Mutating a minibinder against a Spiroplasma methyltransferase

The target was a methyltransferase from Spiroplasma.

Target sequence: MRVISGKYKGRALQTLEGMNTRPMPARVKEDLFNILDNYFIYENKVGLDIFSGSGQLGIEGLSRGLRQCYLNDYHEGALKIIQNNIRNLKIDNAIILNVDYQVLLTNFINNNIKIDILFLDPPFKQIDYYYDIITCILENNLLNNYGIIVCEANQALSFDNYNLVILKTKNYKNKYLYILRIEKEDDTNNE

Starting binder sequence: MKKKTEEEIKKLRAEIIETLEELVEEFEKEGNPELVKMAKYLIFVMINQPDKFEKPFRKFEFEVIKIIKGNKEARKLIREVNRLLSKLQQ

Structure prediction before any mutation:
Amino acid sequence: MRVISGKYKGRALQTLEGMNTRPMPARVKEDLFNILDNYFIYENKVGLDIFSGSGQLGIEGLSRGLRQCYLNDYHEGALKIIQNNIRNLKIDNAIILNVDYQVLLTNFINNNIKIDILFLDPPFKQIDYYYDIITCILENNLLNNYGIIVCEANQALSFDNYNLVILKTKNYKNKYLYILRIEKEDDTNNE
Amino acid sequence: MKKKTEEEIKKLRAEIIETLEELVEEFEKEGNPELVKMAKYLIFVMINQPDKFEKPFRKFEFEVIKIIKGNKEARKLIREVNRLLSKLQQ
């Protein structure tokens, strides 16, 4: 797997292939970031790759100009790969975490940490992870206005119960890629 | 975290204003009066209420991102504003 664009373009990333995680296919990653170019400007923005695996999505975001990105994975093997990739590329604006997602979200709430883009690719096919995390993010205002959620799932998801706009859906053989945006807030916030 | 002097902050804000003035010129060249109006509003905010600049700037970015996709100079100028803002926030 290689970084596609930006500061680290062409640099190789170590992956967890043959273990408990499956990296996003290179073609899907290219499609994702081509779509994001229509909706997102990376510079001076904060990202969260909450089930990061090798860090490939968060690192791509850092390469494209994210000010900072949190790279989290509870799996110890993933932690080692993230650490190796960050060290090898000499990335200085990643924050590496190795905690359960509920602990992570509680910490963000308590410290008023806000993000601009969420990469959401849980290791299991459990639909509850998607809705639990999205609900928490939205109810606690952890996503800045115009913020983006990128979901990769093995099944169709519904976002009708959220104040989210579906910017794009891409369907692959057994995968759904959703690019979501928080809905525009009331003009009263523009004082 | 490093402290910034008042002089350093004023310099960065002035660079943001200068960069936004170049963006106004770019939008004037394209003949897009709505984008010109939006960029001039950002200059007004940076001059008069700099601590409130980030929110309208994010709204501006969202509204223009597709329009400026084929305009390398406008994209470069917006990236430069972001780099300068990042320095202010460090």

All structures and changes in binding described here were computed, and none was checked by experiment.

The first design carried Glu30Arg, at a position in the binder's first helix with no lasting target contact. With this mutation applied, predicted binding was greatly enhanced. Arg30 made no steady contact either, but the binder's Ile68, Arg75 and Ile78 now engaged the target's Asn38, Asp37 and Ile41, respectively. The charge reversal may have acted indirectly. This design became the reference, the best so far and the basis for further mutations.

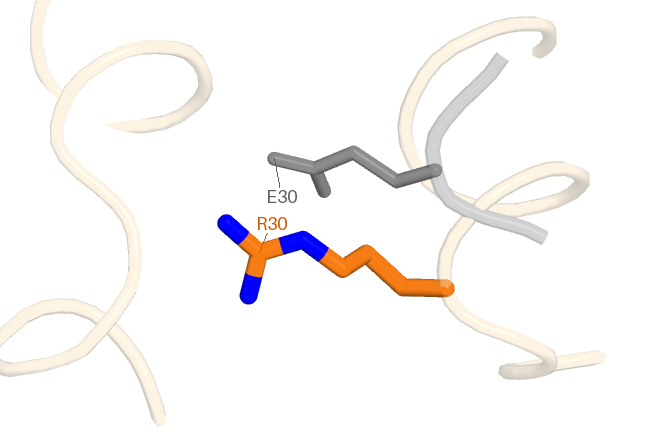
Glu30Arg, with no target residue near enough to draw; close-ups show the old side chain in gray, the new in orange and target residues in blue. These views use one predicted model apiece and draw its polar contacts as dashes; a bond that most other predictions lack is treated as absent in the text.

Next came Phe62Gln in the third helix and Ser86Lys in the fourth. Phe62 had rested against the target's Tyr146 and Arg181, and Ser86 against its Asn44. The predicted interface was far worse than that of the reference. No reliable bound arrangement emerged, so lost aromatic packing was only a plausible cause, and the bulkier lysine could also have contributed.

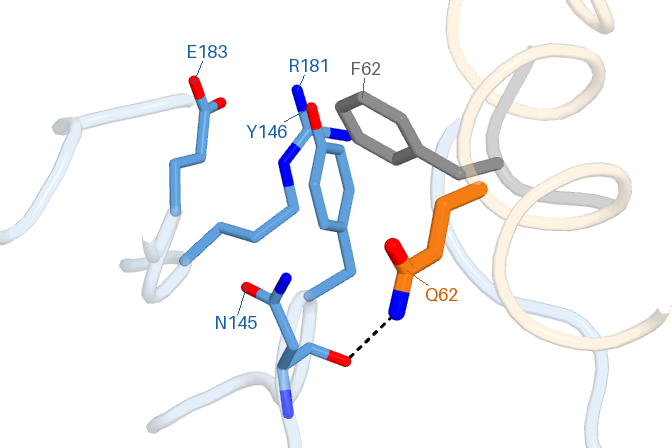
Phe62Gln with the target's Asn145, Tyr146, Arg181 and Glu183.

Glu25Lys, in the first helix, was paired with Arg75Lys, in the fourth. Glu25 had no steady partner, while Arg75 lay against the target's Asp37 and hydrogen-bonded to its backbone. Once both were made, the modelled interaction was strengthened, and this design became the reference. Lys75 kept just the hydrogen bond, and Lys25 stayed out of the interface, so the contacts did not explain the gain.

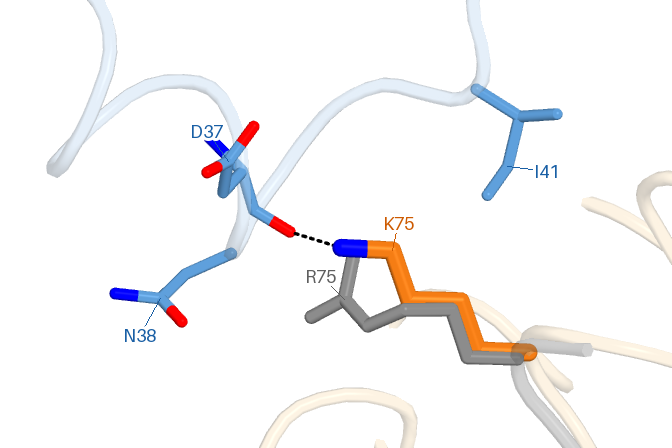
Arg75Lys beside the target's Asp37, Asn38 and Ile41.

Arg79Ile and Arg83Leu replaced two fourth-helix arginines that formed salt bridges with the target's Glu43; Arg79 also touched its Ile41. With these applied, binding was expected to fall sharply. Both new side chains still reached Glu43, but neither could pair with its charge. Surrounding a carboxylate with hydrocarbon was probably a poor exchange for the salt bridges.

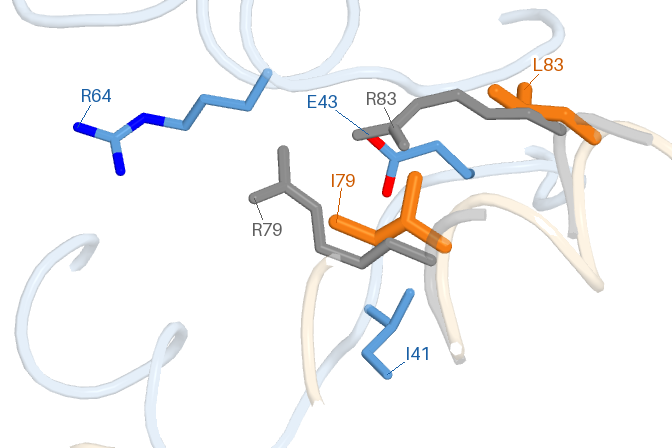
Arg79Ile and Arg83Leu with the target's Ile41, Glu43 and Arg64.

Glu34Lys changed a second-helix residue outside the interface, and Ile68Leu a loop residue lying against the target's Asn38. Together they gave a predicted interface about equal to the reference's. Leu68 leaned on the target's Ile41 instead, suggesting that one packing contact had substituted for another. Neither mutation was kept.

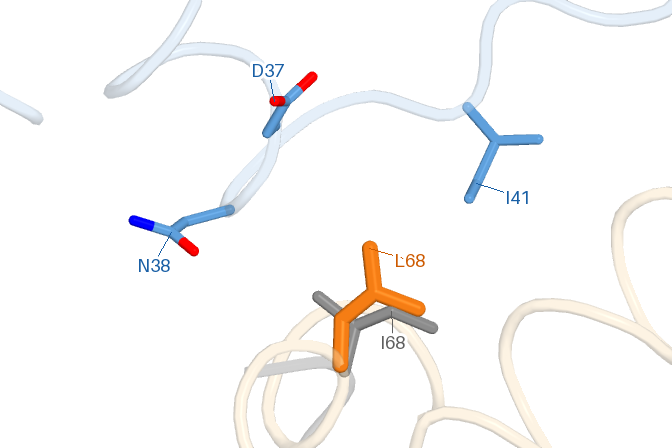
Ile68Leu near the target's Asp37, Asn38 and Ile41.

Gln89Lys, near the end of the fourth helix, replaced a side chain hydrogen-bonded to the target's Asn44. Once it was made, the computed interaction was essentially preserved. The hydrogen bond disappeared, and the lysine sat near the target's like-charged Arg67, apparently at little cost. The reference kept its glutamine.

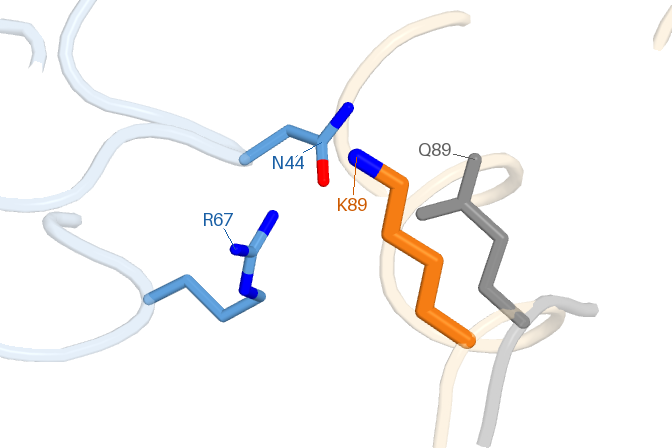
Gln89Lys with the target's Asn44 and Arg67.

The following design combined Arg79Lys and Asn82Arg in the fourth helix. Arg79 had touched the target's Ile41 and paired with its Glu43, while Asn82 nestled against Glu43 and Asn44. With both applied, predicted binding was greatly reduced. The binder could not be placed with confidence. Arginine may have been too large at position 82, or lysine too short at 79.

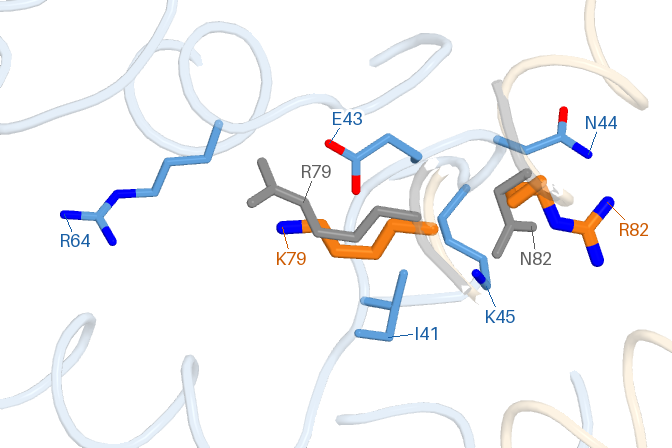
Arg79Lys and Asn82Arg laid onto the reference's pose, with the target's Ile41, Glu43 and Asn44.

Lys55His, in the third helix, came with Leu85Ser, in the fourth. The old residues only grazed the target, at Asp187 and Asn44 respectively. The modelled interface was much poorer than the reference's. His55 hydrogen-bonded to the target's Asn145, and the binder shifted, gaining some contacts while its Ile68 and Lys69 left the target's Asn38 and its Ile78 left Ile41. That trade seemed unfavorable, though either mutation could have driven it.

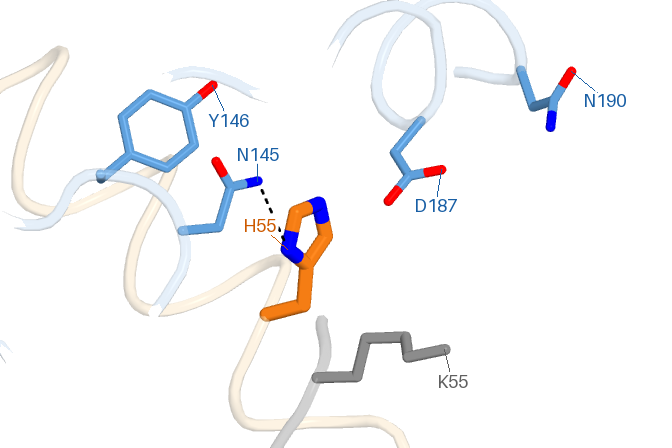
Lys55His with the target's Asn145, Tyr146, Asp187 and Asn190.

Ser86Ala removed a hydroxyl from a fourth-helix residue touching the target's Asn44. After this change, the predicted interaction stayed about the same. Alanine still met Asn44, so a small side chain appeared sufficient, with or without the hydroxyl. The mutation was not carried forward.

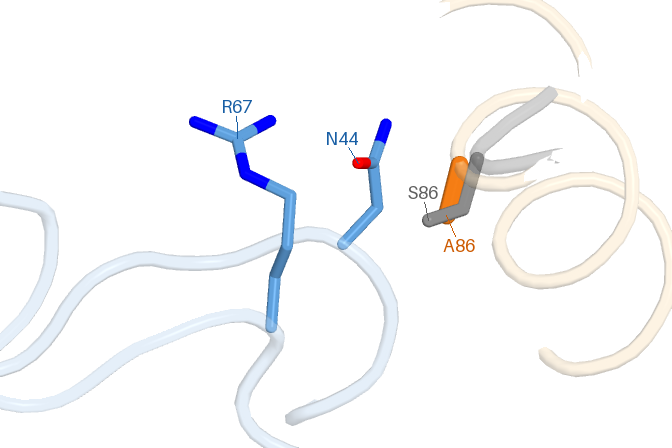
Ser86Ala beside the target's Asn44 and Arg67.

Gln89Lys then returned alongside Phe60Leu. Phe60, in the third helix, had no lasting target contact, and Gln89 had its hydrogen bond to the target's Asn44. With both applied, binding was predicted to be maintained. This time Lys89 kept that bond, still close to the target's Arg67, while the binder's Arg79 lost touch with Ile41. Both mutations seemed tolerated, but the reference stood.

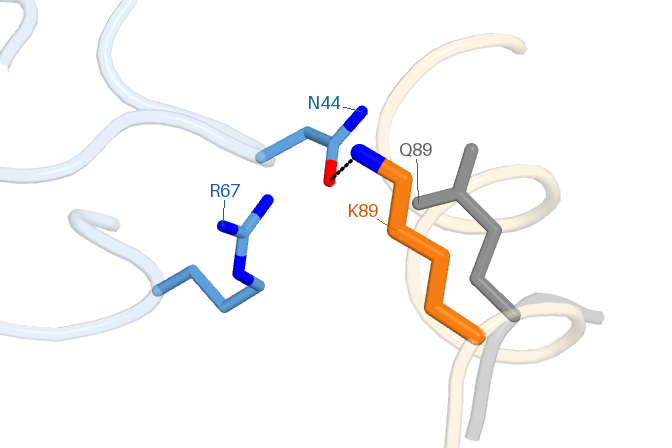
Gln89Lys in this design, with the target's Asn44 and Arg67.

Leu85Gln and Gln89Val altered two fourth-helix neighbors of the target's Asn44, one brushing it and the other hydrogen-bonded to it. The computed interface fell far below that of the reference. Gln85 still only brushed Asn44, Val89 had no steady partner, and packing around the target's Asn38 and Ile41 was rearranged. Since the hydrogen bond had been dispensable earlier, losing leucine or placing a beta-branched valine in the helix seemed a likelier cause.

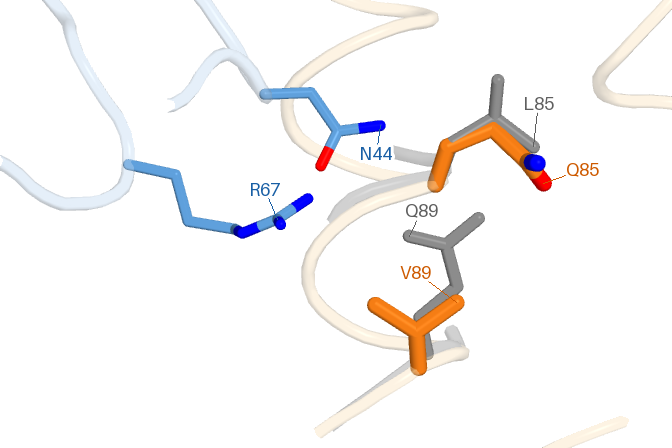
Gln89Val and Leu85Gln with the target's Asn44 and Arg67.

Lys69Leu changed a binder loop residue that lay against the target's Asn38. Once it was made, the predicted interaction was severely undermined. Leucine scarcely reached Asn38, and the binder's Gln89 lost its hydrogen bond. The long, flexible lysine probably suited this polar spot better than a shorter, branched hydrocarbon.

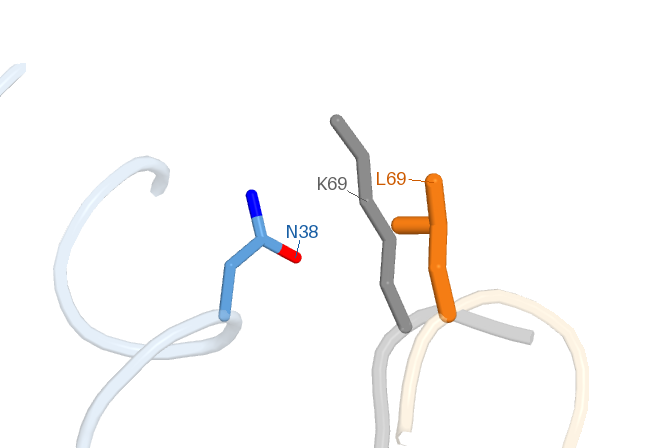
Lys69Leu next to the target's Asn38.

Lys55Val replaced the third-helix lysine that had skimmed the target's Asp187. With it applied, modelled binding dropped steeply. Valine made only glancing contact with the target's Asn145. The third helix gained contacts, while the binder's Ile68 left the target's Asn38 and its Ile78 and Arg79 left Ile41. As histidine here had also accompanied a large loss, a positive charge near the target's acidic tail may have helped position the binder.

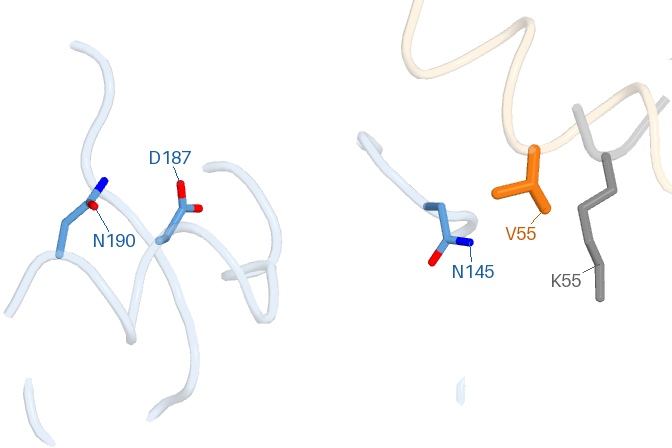
Lys55Val with the target's Asn145, Asp187 and Asn190.

Lys75Arg and Asn82Asp were made together in the fourth helix. Lys75 had bonded to the backbone of the target's Asp37, and Asn82 had touched its Glu43 and Asn44. The expected interface was far worse than the reference's, and no dependable placement was found. Because earlier designs had accommodated Arg75, suspicion fell on the new negative charge beside Glu43, although Asn82Asp was never tried alone.

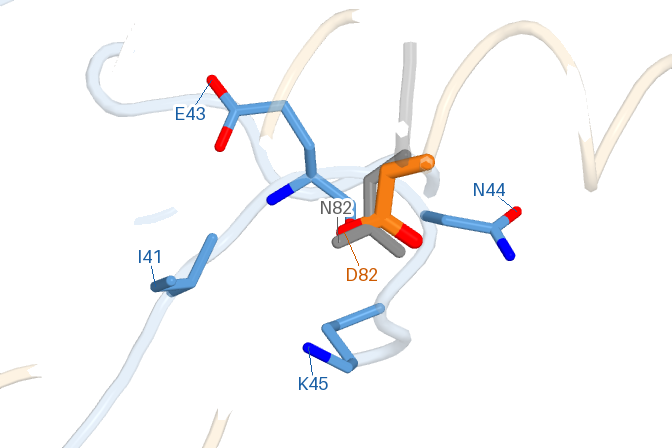
Asn82Asp with the target's Ile41, Glu43, Asn44 and Lys45.

In the same helix, Arg83Asp was combined with Leu85Ser. Arg83 had formed a salt bridge with the target's Glu43, and Leu85 had lightly touched its Asn44. Once both were made, the computed interaction was greatly weakened, leaving the bound arrangement uncertain. Aspartate would plausibly repel Glu43, but Leu85Ser had already appeared in another large loss and might have shared responsibility.

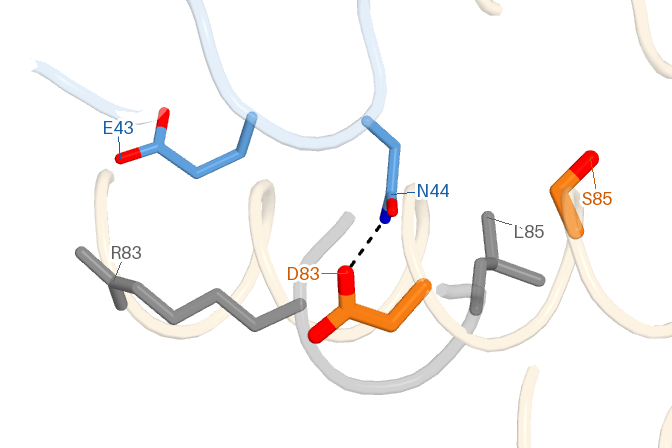
Arg83Asp and Leu85Ser beside the target's Glu43 and Asn44.

Ile68Thr and Arg83His changed the loop residue resting on the target's Asn38 and, again, a partner of its Glu43. With these applied, predicted binding was much reduced. Neither new residue held a target contact, and the binder's Lys69 also slipped off Asn38. The lost loop packing, the lost salt bridge or both could have been responsible.

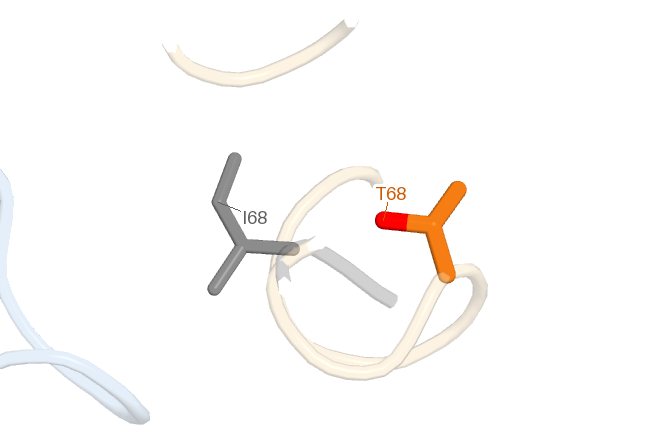
Ile68Thr, with the old binder laid onto the new pose and no target residue near enough to draw.

Lys59Asn replaced a third-helix lysine in faint contact with the target's Tyr146. The modelled interface was far poorer than that of the reference. Asparagine touched Tyr146 just as faintly, so the local contacts offered no explanation. Elsewhere the third helix gained contacts while the binder's Ile68, Ile78 and Arg79 lost packing, much as with Lys55Val, hinting at an indirect role for charge.

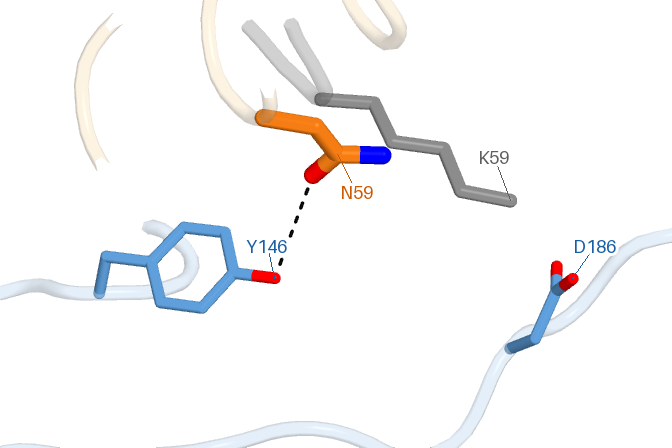
Lys59Asn with the target's Tyr146 and Asp186.

The best design overall was therefore the third, carrying Glu25Lys, Glu30Arg and Arg75Lys. It was predicted to bind far better than the starting binder, and its interface was modelled with confidence.

Final binder sequence: MKKKTEEEIKKLRAEIIETLEELVKEFEKRGNPELVKMAKYLIFVMINQPDKFEKPFRKFEFEVIKIIKGNKEAKKLIREVNRLLSKLQQ

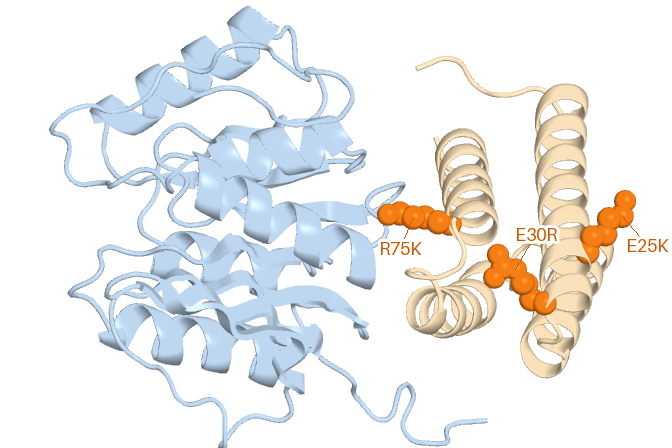
The final complex, with the target in pale blue, the binder in pale orange and the side chains that differ from the start as orange spheres.

What, then, did this target want? The predictions favored a binder whose third and fourth helices and connecting loop gripped the target from Asp37 to Lys45. They favored arginines at binder positions 79 and 83 to pair with the target's Glu43, a compact, neutral Asn82 beside them, and a small residue at 86. The binder's hydrophobic Ile65 and Ile78 covered the target's Ile41, its Ile68 and Lys69 met Asn38, and its Lys75 bonded to the backbone of Asp37. Along the third helix, Glu61 paired with the target's Lys45, and the aromatic Phe62 lay against the target's Tyr146, Arg181 and Glu183.

The predictions also favored positive charge at some binder positions with little or no contact, namely Arg30, Lys55 and Lys59, though extra charge did not help everywhere. The clearest things to avoid, each shown by a single mutation, were uncharged replacements for Lys55, Lys59 and Lys69. Paired mutations argued more tentatively against losing the ring at 62, making position 85 polar, or facing the target's Glu43 with acidic or purely hydrophobic side chains.